Scientist: The target is the bacterial toxin RelG. Where does our nanobody sit on it?

Colleague: On a mostly helical surface, with an adjoining strand and loop. The structures and binding effects here all come from computation rather than measurement.

Scientist: The target sequence is: MDNYELRWKRSALKELRRLPPAAVLKLVELAESLTANPYPNGCRKLSGTEHTYRLRAGDYRLVYQVINGRLIIEVVKVGHRKEVYR

The starting nanobody is: EVQLLESGGGEVQPGGSLRLSCAASGFTLGNNLMSWYRQAPGKQREWVSYIIPAGFGLYAESVKGRFTISRDNAKNTLYLQMSSLRAEDTAVYYCAKNRRGAGDRTTPESVDVWGQGTLVTVKP

Predicted structure:
Amino acid sequence: MDNYELRWKRSALKELRRLPPAAVLKLVELAESLTANPYPNGCRKLSGTEHTYRLRAGDYRLVYQVINGRLIIEVVKVGHRKEVYR
Amino acid sequence: EVQLLESGGGEVQPGGSLRLSCAASGFTLGNNLMSWYRQAPGKQREWVSYIIPAGFGLYAESVKGRFTISRDNAKNTLYLQMSSLRAEDTAVYYCAKNRRGAGDRTTPESVDVWGQGTLVTVKP
Repeated sequence: MDNYELRWKRSALKELRRLPPAAVLKLVELAESLTANPYPNGCRKLSGTEHTYRLRAGDYRLVYQVINGRLIIEVVKVGHRKEVYR
Repeated sequence: EVQLLESGGGEVQPGGSLRLSCAASGFTLGNNLMSWYRQAPGKQREWVSYIIPAGFGLYAESVKGRFTISRDNAKNTLYLQMSSLRAEDTAVYYCAKNRRGAGDRTTPESVDVWGQGTLVTVKP
């Protein structure tokens, strides 16, 4: 059983508030699932980063970091695929 | 022992307001996804709202703009502020602690612990 703690950067929460409600629900569901598995099927490591990953929710993206030494997952960015670059 | 105890239900006129409270014991409320559900007579229990540990609240479309979920972590208490109440809001309202892990957080199957419920009646 994974025991990762899920955190959100303040900026990511601000981005979340601007998204359509259906997208918000799906993104939160995906983020919460990371506490059980930080590397689910469909995650992709972002180029040029050590520990930053991306998940998709339809046209939206969730970008997160895995801090293994502290068992922390931090959502750093959410947004429409055209606005969540890298 | 993990317990959730709701209060604040009662009778109210259409357009009125009520504030529900849910006192939690046996765990730290602010570290958990916490929810409100409701069950009208003859209907299935339905999701109303949840708040994530980071403090962000989400709402079912039927209550958005009228209900506000909040919490006081120092008091280990969850709240639901209901306004612009309608007859269709009549139901038993349940406080809920959601289990961790994968899956849809807006269904009763995601709930780890239920409260006893508090009745809200919106009179005609």

Numbering runs sequentially along each chain, with no antibody scheme. The first step is D to R at position 104, in CDR3, where the aspartate makes a backbone hydrogen bond with the target's E29. Is that bad news for binding?

Colleague: No, it's predicted to be good news, and this becomes the running best. R104 only grazes E29, so the gain may come from removing a negative charge near that glutamate.

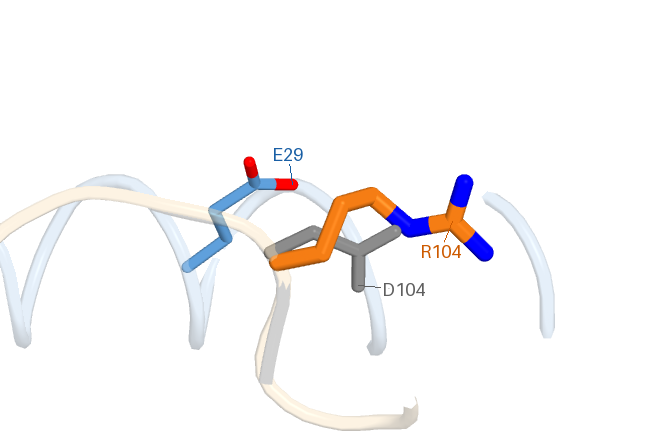
D to R at position 104 beside target E29, with the old side chain gray, the new one orange and the target blue. Dashes in these pictures mark polar contacts in a single prediction; the discussion ignores those that don't recur across predictions.

Scientist: In CDR2, F56 rests against the target's L16, R17 and V24. Compare F to E at position 56 with the running best: which binds more tightly?

Colleague: The running best, by a wide predicted margin. The variant has no reliable placement, probably because a charged side chain suits this largely greasy patch poorly.

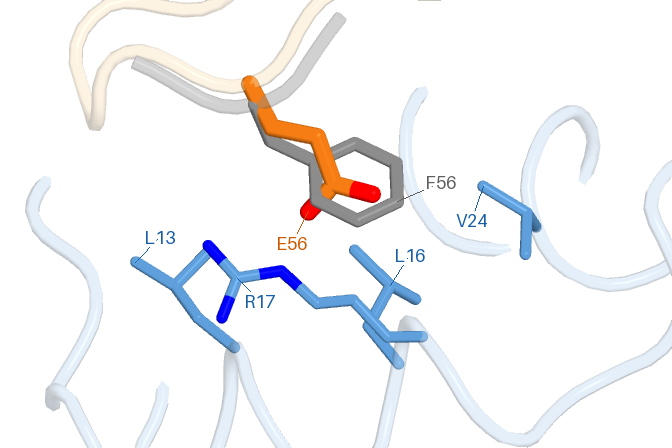
F to E at position 56, with target L13, L16, R17 and V24.

Scientist: L58, also in CDR2, touches the target's V24 and L25. Does L to V at position 58 make a better binder?

Colleague: Yes, in the predictions, so it joins R104 in the running best. Valine holds both contacts, while the binder's F56 leaves V24. The shorter side chain may fit more easily against the helix.

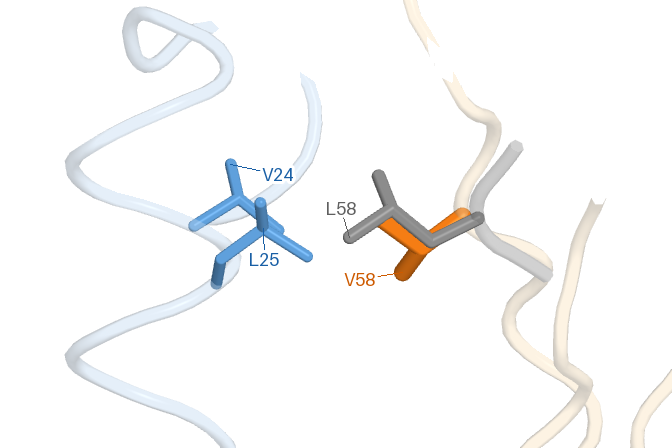
L to V at position 58, with target V24 and L25.

Scientist: The binder's F56 now lies on the target's L13, L16 and R17. Give me a call on F to Y at position 56: keep, cut, or indifferent?

Colleague: Cut; predicted binding worsens sharply. Tyrosine touches the target's R17 and V24 but gives up both leucines, although the binder's R104 gains contact with target E29. The added hydroxyl may be hard to bury among leucines.

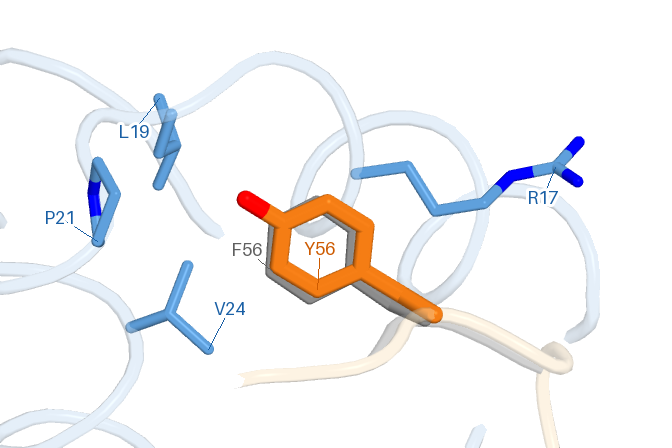
F to Y at position 56, with the old binder overlaid on the new pose near target R17, L19, P21 and V24.

Scientist: In CDR1, L33 leans on the target's E32. If we introduce L to F at position 33, should we expect improvement?

Colleague: No, expect a steep decline. No convincing bound arrangement emerges, and the rigid ring may be too bulky here.

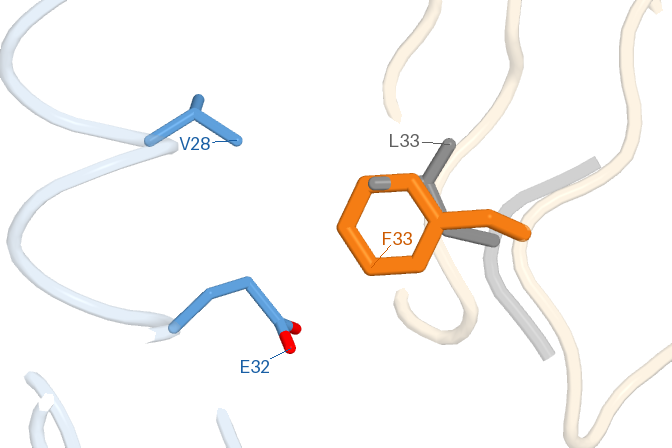
L to F at position 33, with target V28 and E32.

Scientist: Y50 in CDR2 covers the target's L25 and V28. Is the variant with Y to L at position 50 predicted to be the better binder?

Colleague: No, predicted far worse. Leucine only brushes L25. The binder's R105 gains a backbone hydrogen bond to target E29 and its T106 reaches L25, but its L33 and R105 both come off target E32. Leucine probably cannot fill the ring's space.

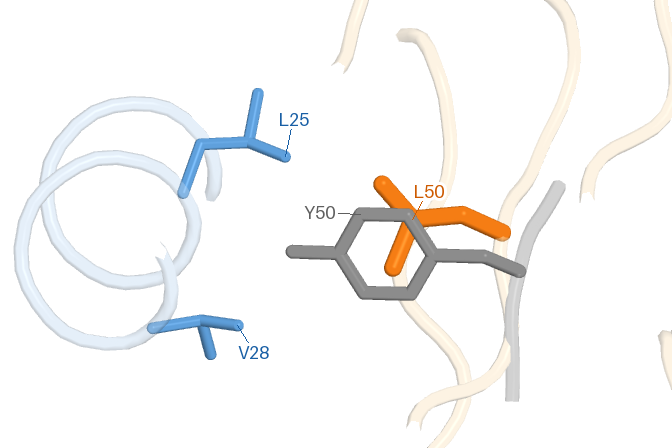
Y to L at position 50, with target L25 and V28.

Scientist: Back to the binder's L33, against target E32. Is L to Y at position 33 bad news?

Colleague: Yes, very bad news for predicted binding. Tyrosine touches E32 and hydrogen-bonds to it, and the binder's F56 and K64 pick up target V24 and P21, respectively. However, the binder's A54 loses target W8 and L13, and its R105 loses target E29. Accommodating the ring seems to shift the interface.

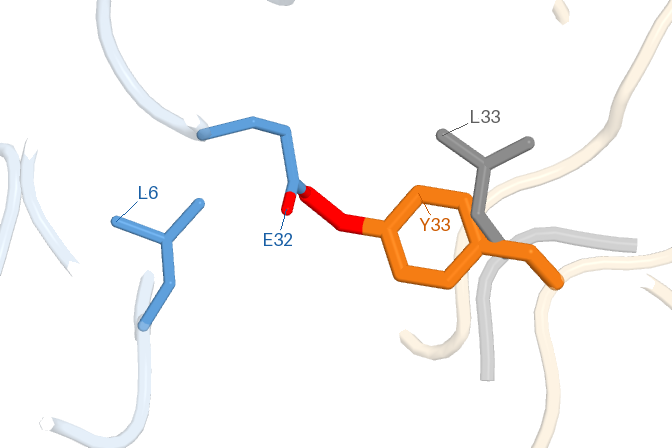
L to Y at position 33, with target L6 and E32.

Scientist: R105 in CDR3 lies along the target's E29 and E32. Which binds more tightly, R to I at position 105 or the running best?

Colleague: The running best, as modelled. Isoleucine keeps both contacts, adding target V28 and a backbone hydrogen bond to E29. Elsewhere, the binder's F56 gains target V24 and its G101 makes a backbone hydrogen bond to target T35, while its Y50 loses target L25 and its V58 loses V24. The additions probably cannot replace a positive charge beside two glutamates.

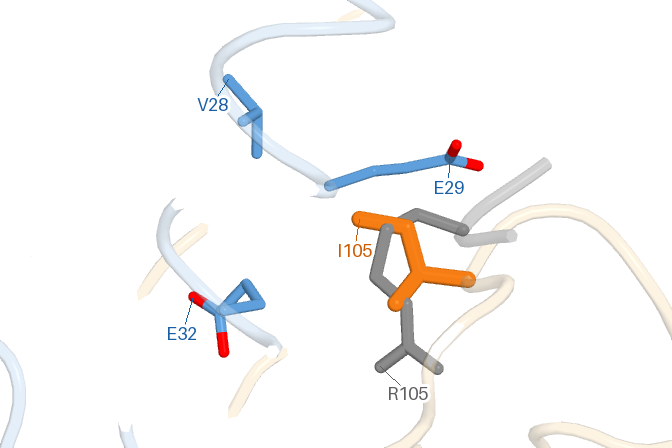
R to I at position 105, with target V28, E29 and E32.

Scientist: Take that same arginine on the target's E29 and E32. Does R to A at position 105 make a better binder?

Colleague: No, a much worse one by prediction, with no dependable docking. Alanine lacks both the charge and the long side chain, which may explain a larger drop than with isoleucine.

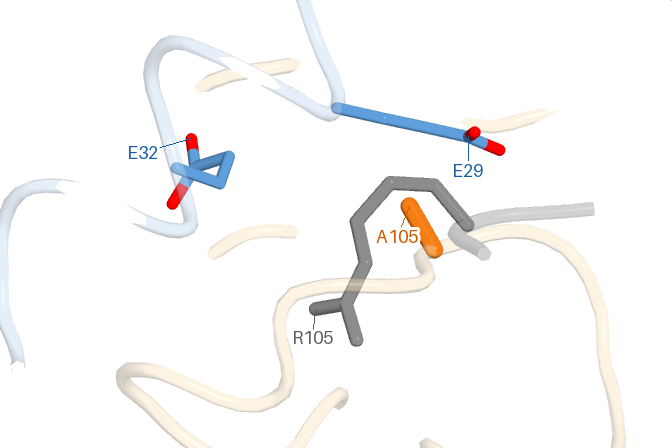
R to A at position 105, with target E29 and E32.

Scientist: G101 in CDR3 skims the target's E32, S33 and T35. What's your call on G to T at position 101: keep, cut, or indifferent?

Colleague: Cut; computed binding worsens. Threonine finds no lasting contact. The binder's R100 reaches target N3 and its R104 gains a backbone hydrogen bond to target E29, but its R105 leaves both glutamates. Glycine's flexibility may help the loop position R105.

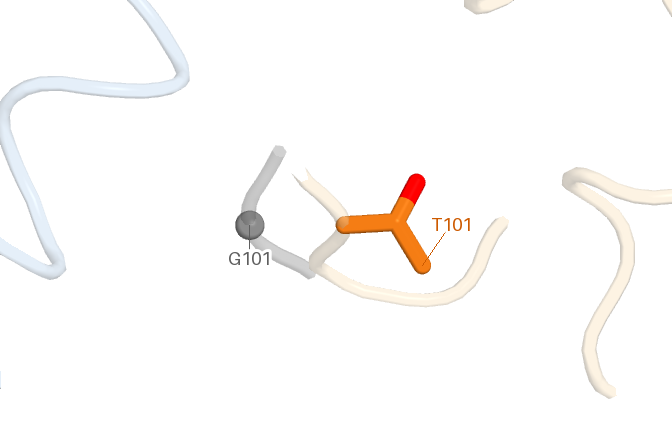
G to T at position 101, with the old binder overlaid on the new pose and no target residue near enough to show.

Scientist: A54 in CDR2 nestles against the target's W8 and L13. With A to V at position 54, should we expect the binder to improve?

Colleague: No, expect a large decline. The complex cannot be modelled with confidence, perhaps because there is no room for valine's branch.

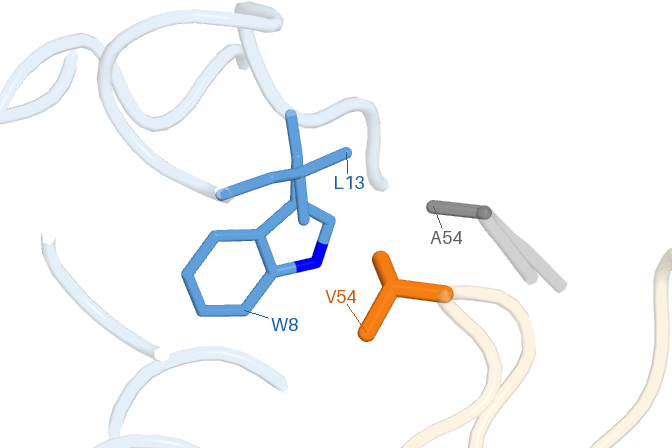
A to V at position 54, with target W8 and L13.

Scientist: The binder's R104 only grazes target E29. Is R to H at position 104 predicted to give the better binder?

Colleague: No, predicted much worse. Histidine grazes E29 too, but the binder's A54 loses target W8 and L13, and its V58 loses target V24. Histidine is mostly neutral, so charge may matter, though the local contact doesn't explain so large a fall.

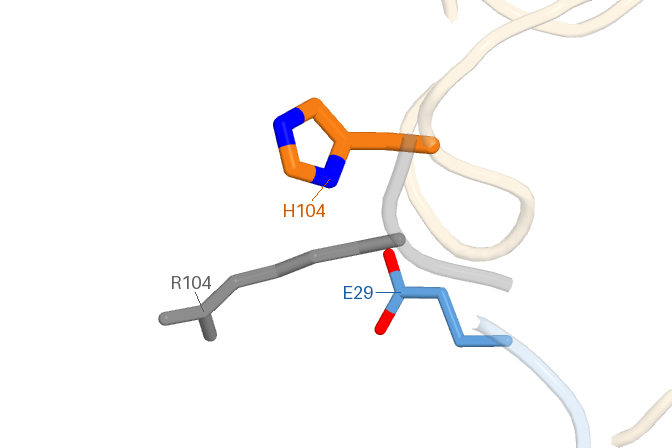
R to H at position 104, with target E29.

Scientist: The next step again replaces the binder's leucine beside target E32. Is L to K at position 33 bad news?

Colleague: Yes, predicted binding falls a long way. Lysine forms a salt bridge with E32, and the binder's F56 gains target V24, while its A54 loses target L13. The bridge may not repay the cost of partly burying a charge.

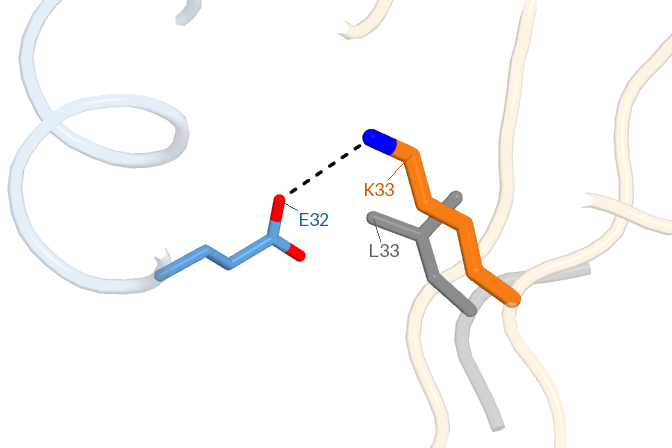
L to K at position 33, with target E32.

Scientist: The binder's Y50 sits on target L25 and V28. Between Y to E at position 50 and the running best, which binds more tightly?

Colleague: The running best is predicted to, by far. The variant's position is uncertain, and glutamate is presumably a poor partner for those nonpolar side chains.

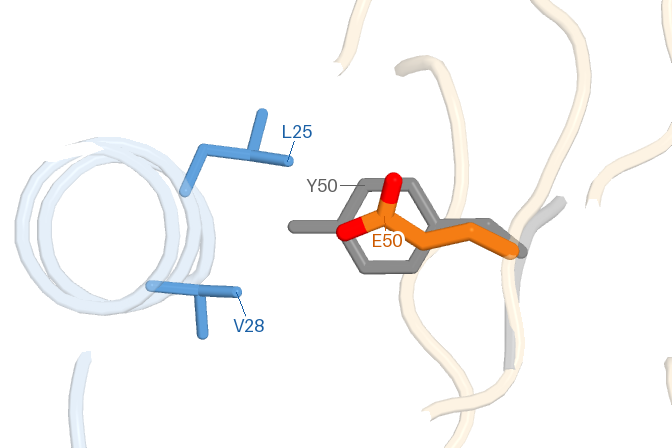
Y to E at position 50, with target L25 and V28.

Scientist: Staying with the tyrosine on target L25 and V28, does Y to M at position 50 make a better binder?

Colleague: No, a worse one, as computed. Methionine keeps V28 but loses L25, while the binder's F56 gains target V24 and its R105 gains a backbone hydrogen bond to target E29. A flexible nonpolar chain seems to replace only part of the ring's surface.

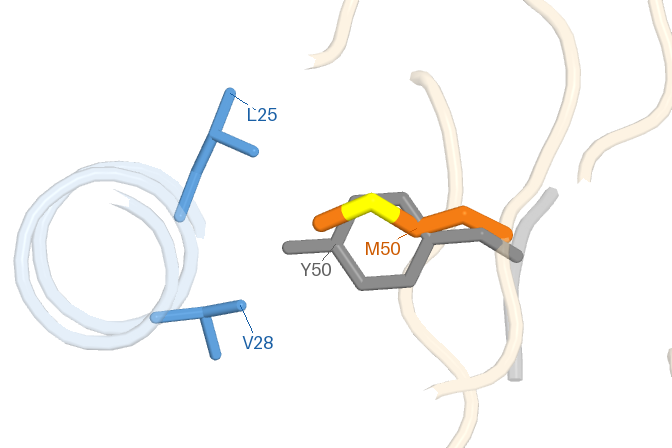
Y to M at position 50, with target L25 and V28.

Scientist: The binder's F56 contacts target L13, L16 and R17. Is F to G at position 56 one to keep, cut, or treat as indifferent?

Colleague: Cut; modelled binding worsens greatly, and no trustworthy pose remains. Removing the side chain likely takes away a hydrophobic anchor.

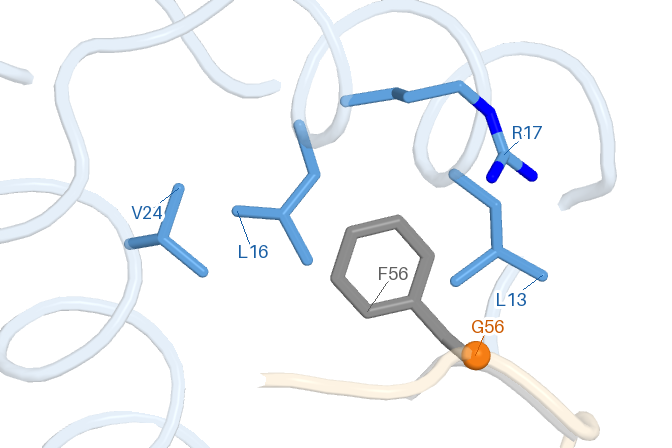
F to G at position 56, with the variant overlaid on the earlier pose near target L13, L16, R17 and V24.

Scientist: Return to the binder's A54, against target W8 and L13. If we introduce A to Y at position 54, should binding improve?

Colleague: No, expect a severe decline. There is no reliable pose to inspect, but crowding would fit both this result and valine's.

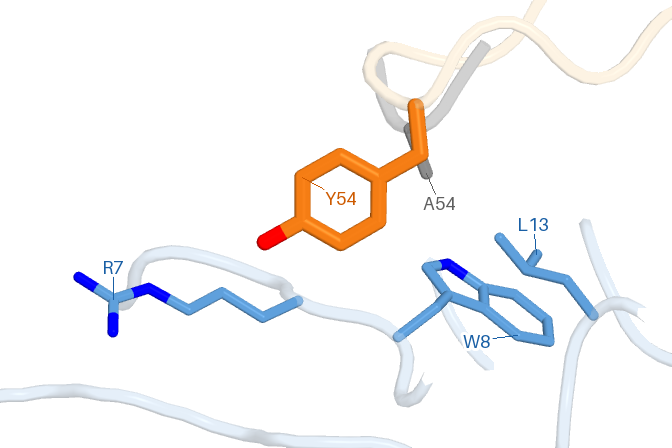
A to Y at position 54, with the variant overlaid on the earlier pose near target R7, W8 and L13.

Scientist: For that same alanine on target W8 and L13, is A to W at position 54 predicted to be better?

Colleague: No, predicted far worse, again without a credible placement. Tryptophan probably overfills a space suited to a methyl group.

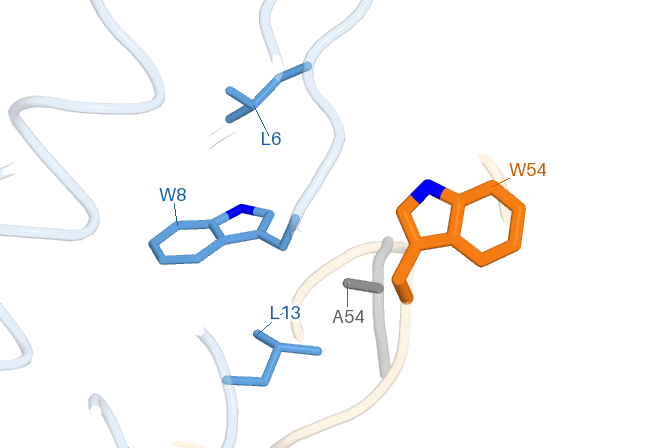
A to W at position 54, with the variant overlaid on the earlier pose near target L6, W8 and L13.

Scientist: P53 in CDR2 makes only glancing contact with the target's E32. Is P to A at position 53 bad news?

Colleague: No, it's good news for predicted binding, and the mutation is kept. Alanine has no consistent target contact, so contacts don't explain the gain. Releasing proline's backbone constraint might help its neighbours settle.

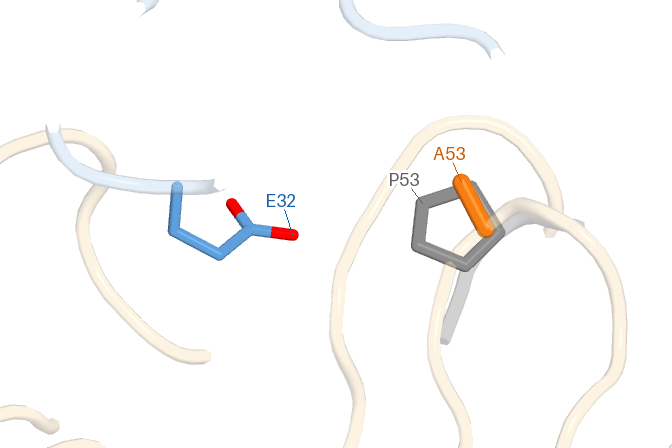
P to A at position 53, with target E32.

Scientist: Which design comes out best overall?

Colleague: The one combining D to R at position 104, L to V at position 58 and P to A at position 53. Its predicted binding is far better than the starting design's, and its interface is modelled with confidence.

Its sequence is: EVQLLESGGGEVQPGGSLRLSCAASGFTLGNNLMSWYRQAPGKQREWVSYIIAAGFGVYAESVKGRFTISRDNAKNTLYLQMSSLRAEDTAVYYCAKNRRGAGRRTTPESVDVWGQGTLVTVKP

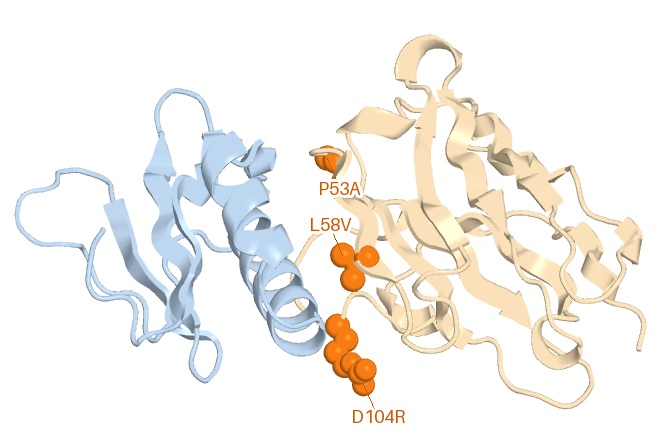
The whole final complex, with the target pale blue, the binder pale orange and side chains that differ from the start as orange spheres.

Scientist: So what does this target want from a binder?

Colleague: The predictions favor a closely fitted nonpolar face, built mainly from CDR2. The binder's I52 meets target W8, its small A54 fits against W8 and L13, and its F56 covers target L13, L16 and R17. Its broad Y50 spans target L25 and V28, its compact V58 meets target V24 and L25, and its framework W47 also touches L25. Near the target's acidic E29 and E32, they favor arginines at binder positions 104 and 105, with leucine at 33. Glycine at 101 and alanine at 53 are preferred too, possibly for loop shape.

They argue against enlarging the binder's A54, replacing its Y50 or F56, removing those positive charges from CDR3, or putting a ring or lysine at position 33. A new hydrogen bond or salt bridge can come with weaker predicted binding, so judge it by what happens across the whole interface.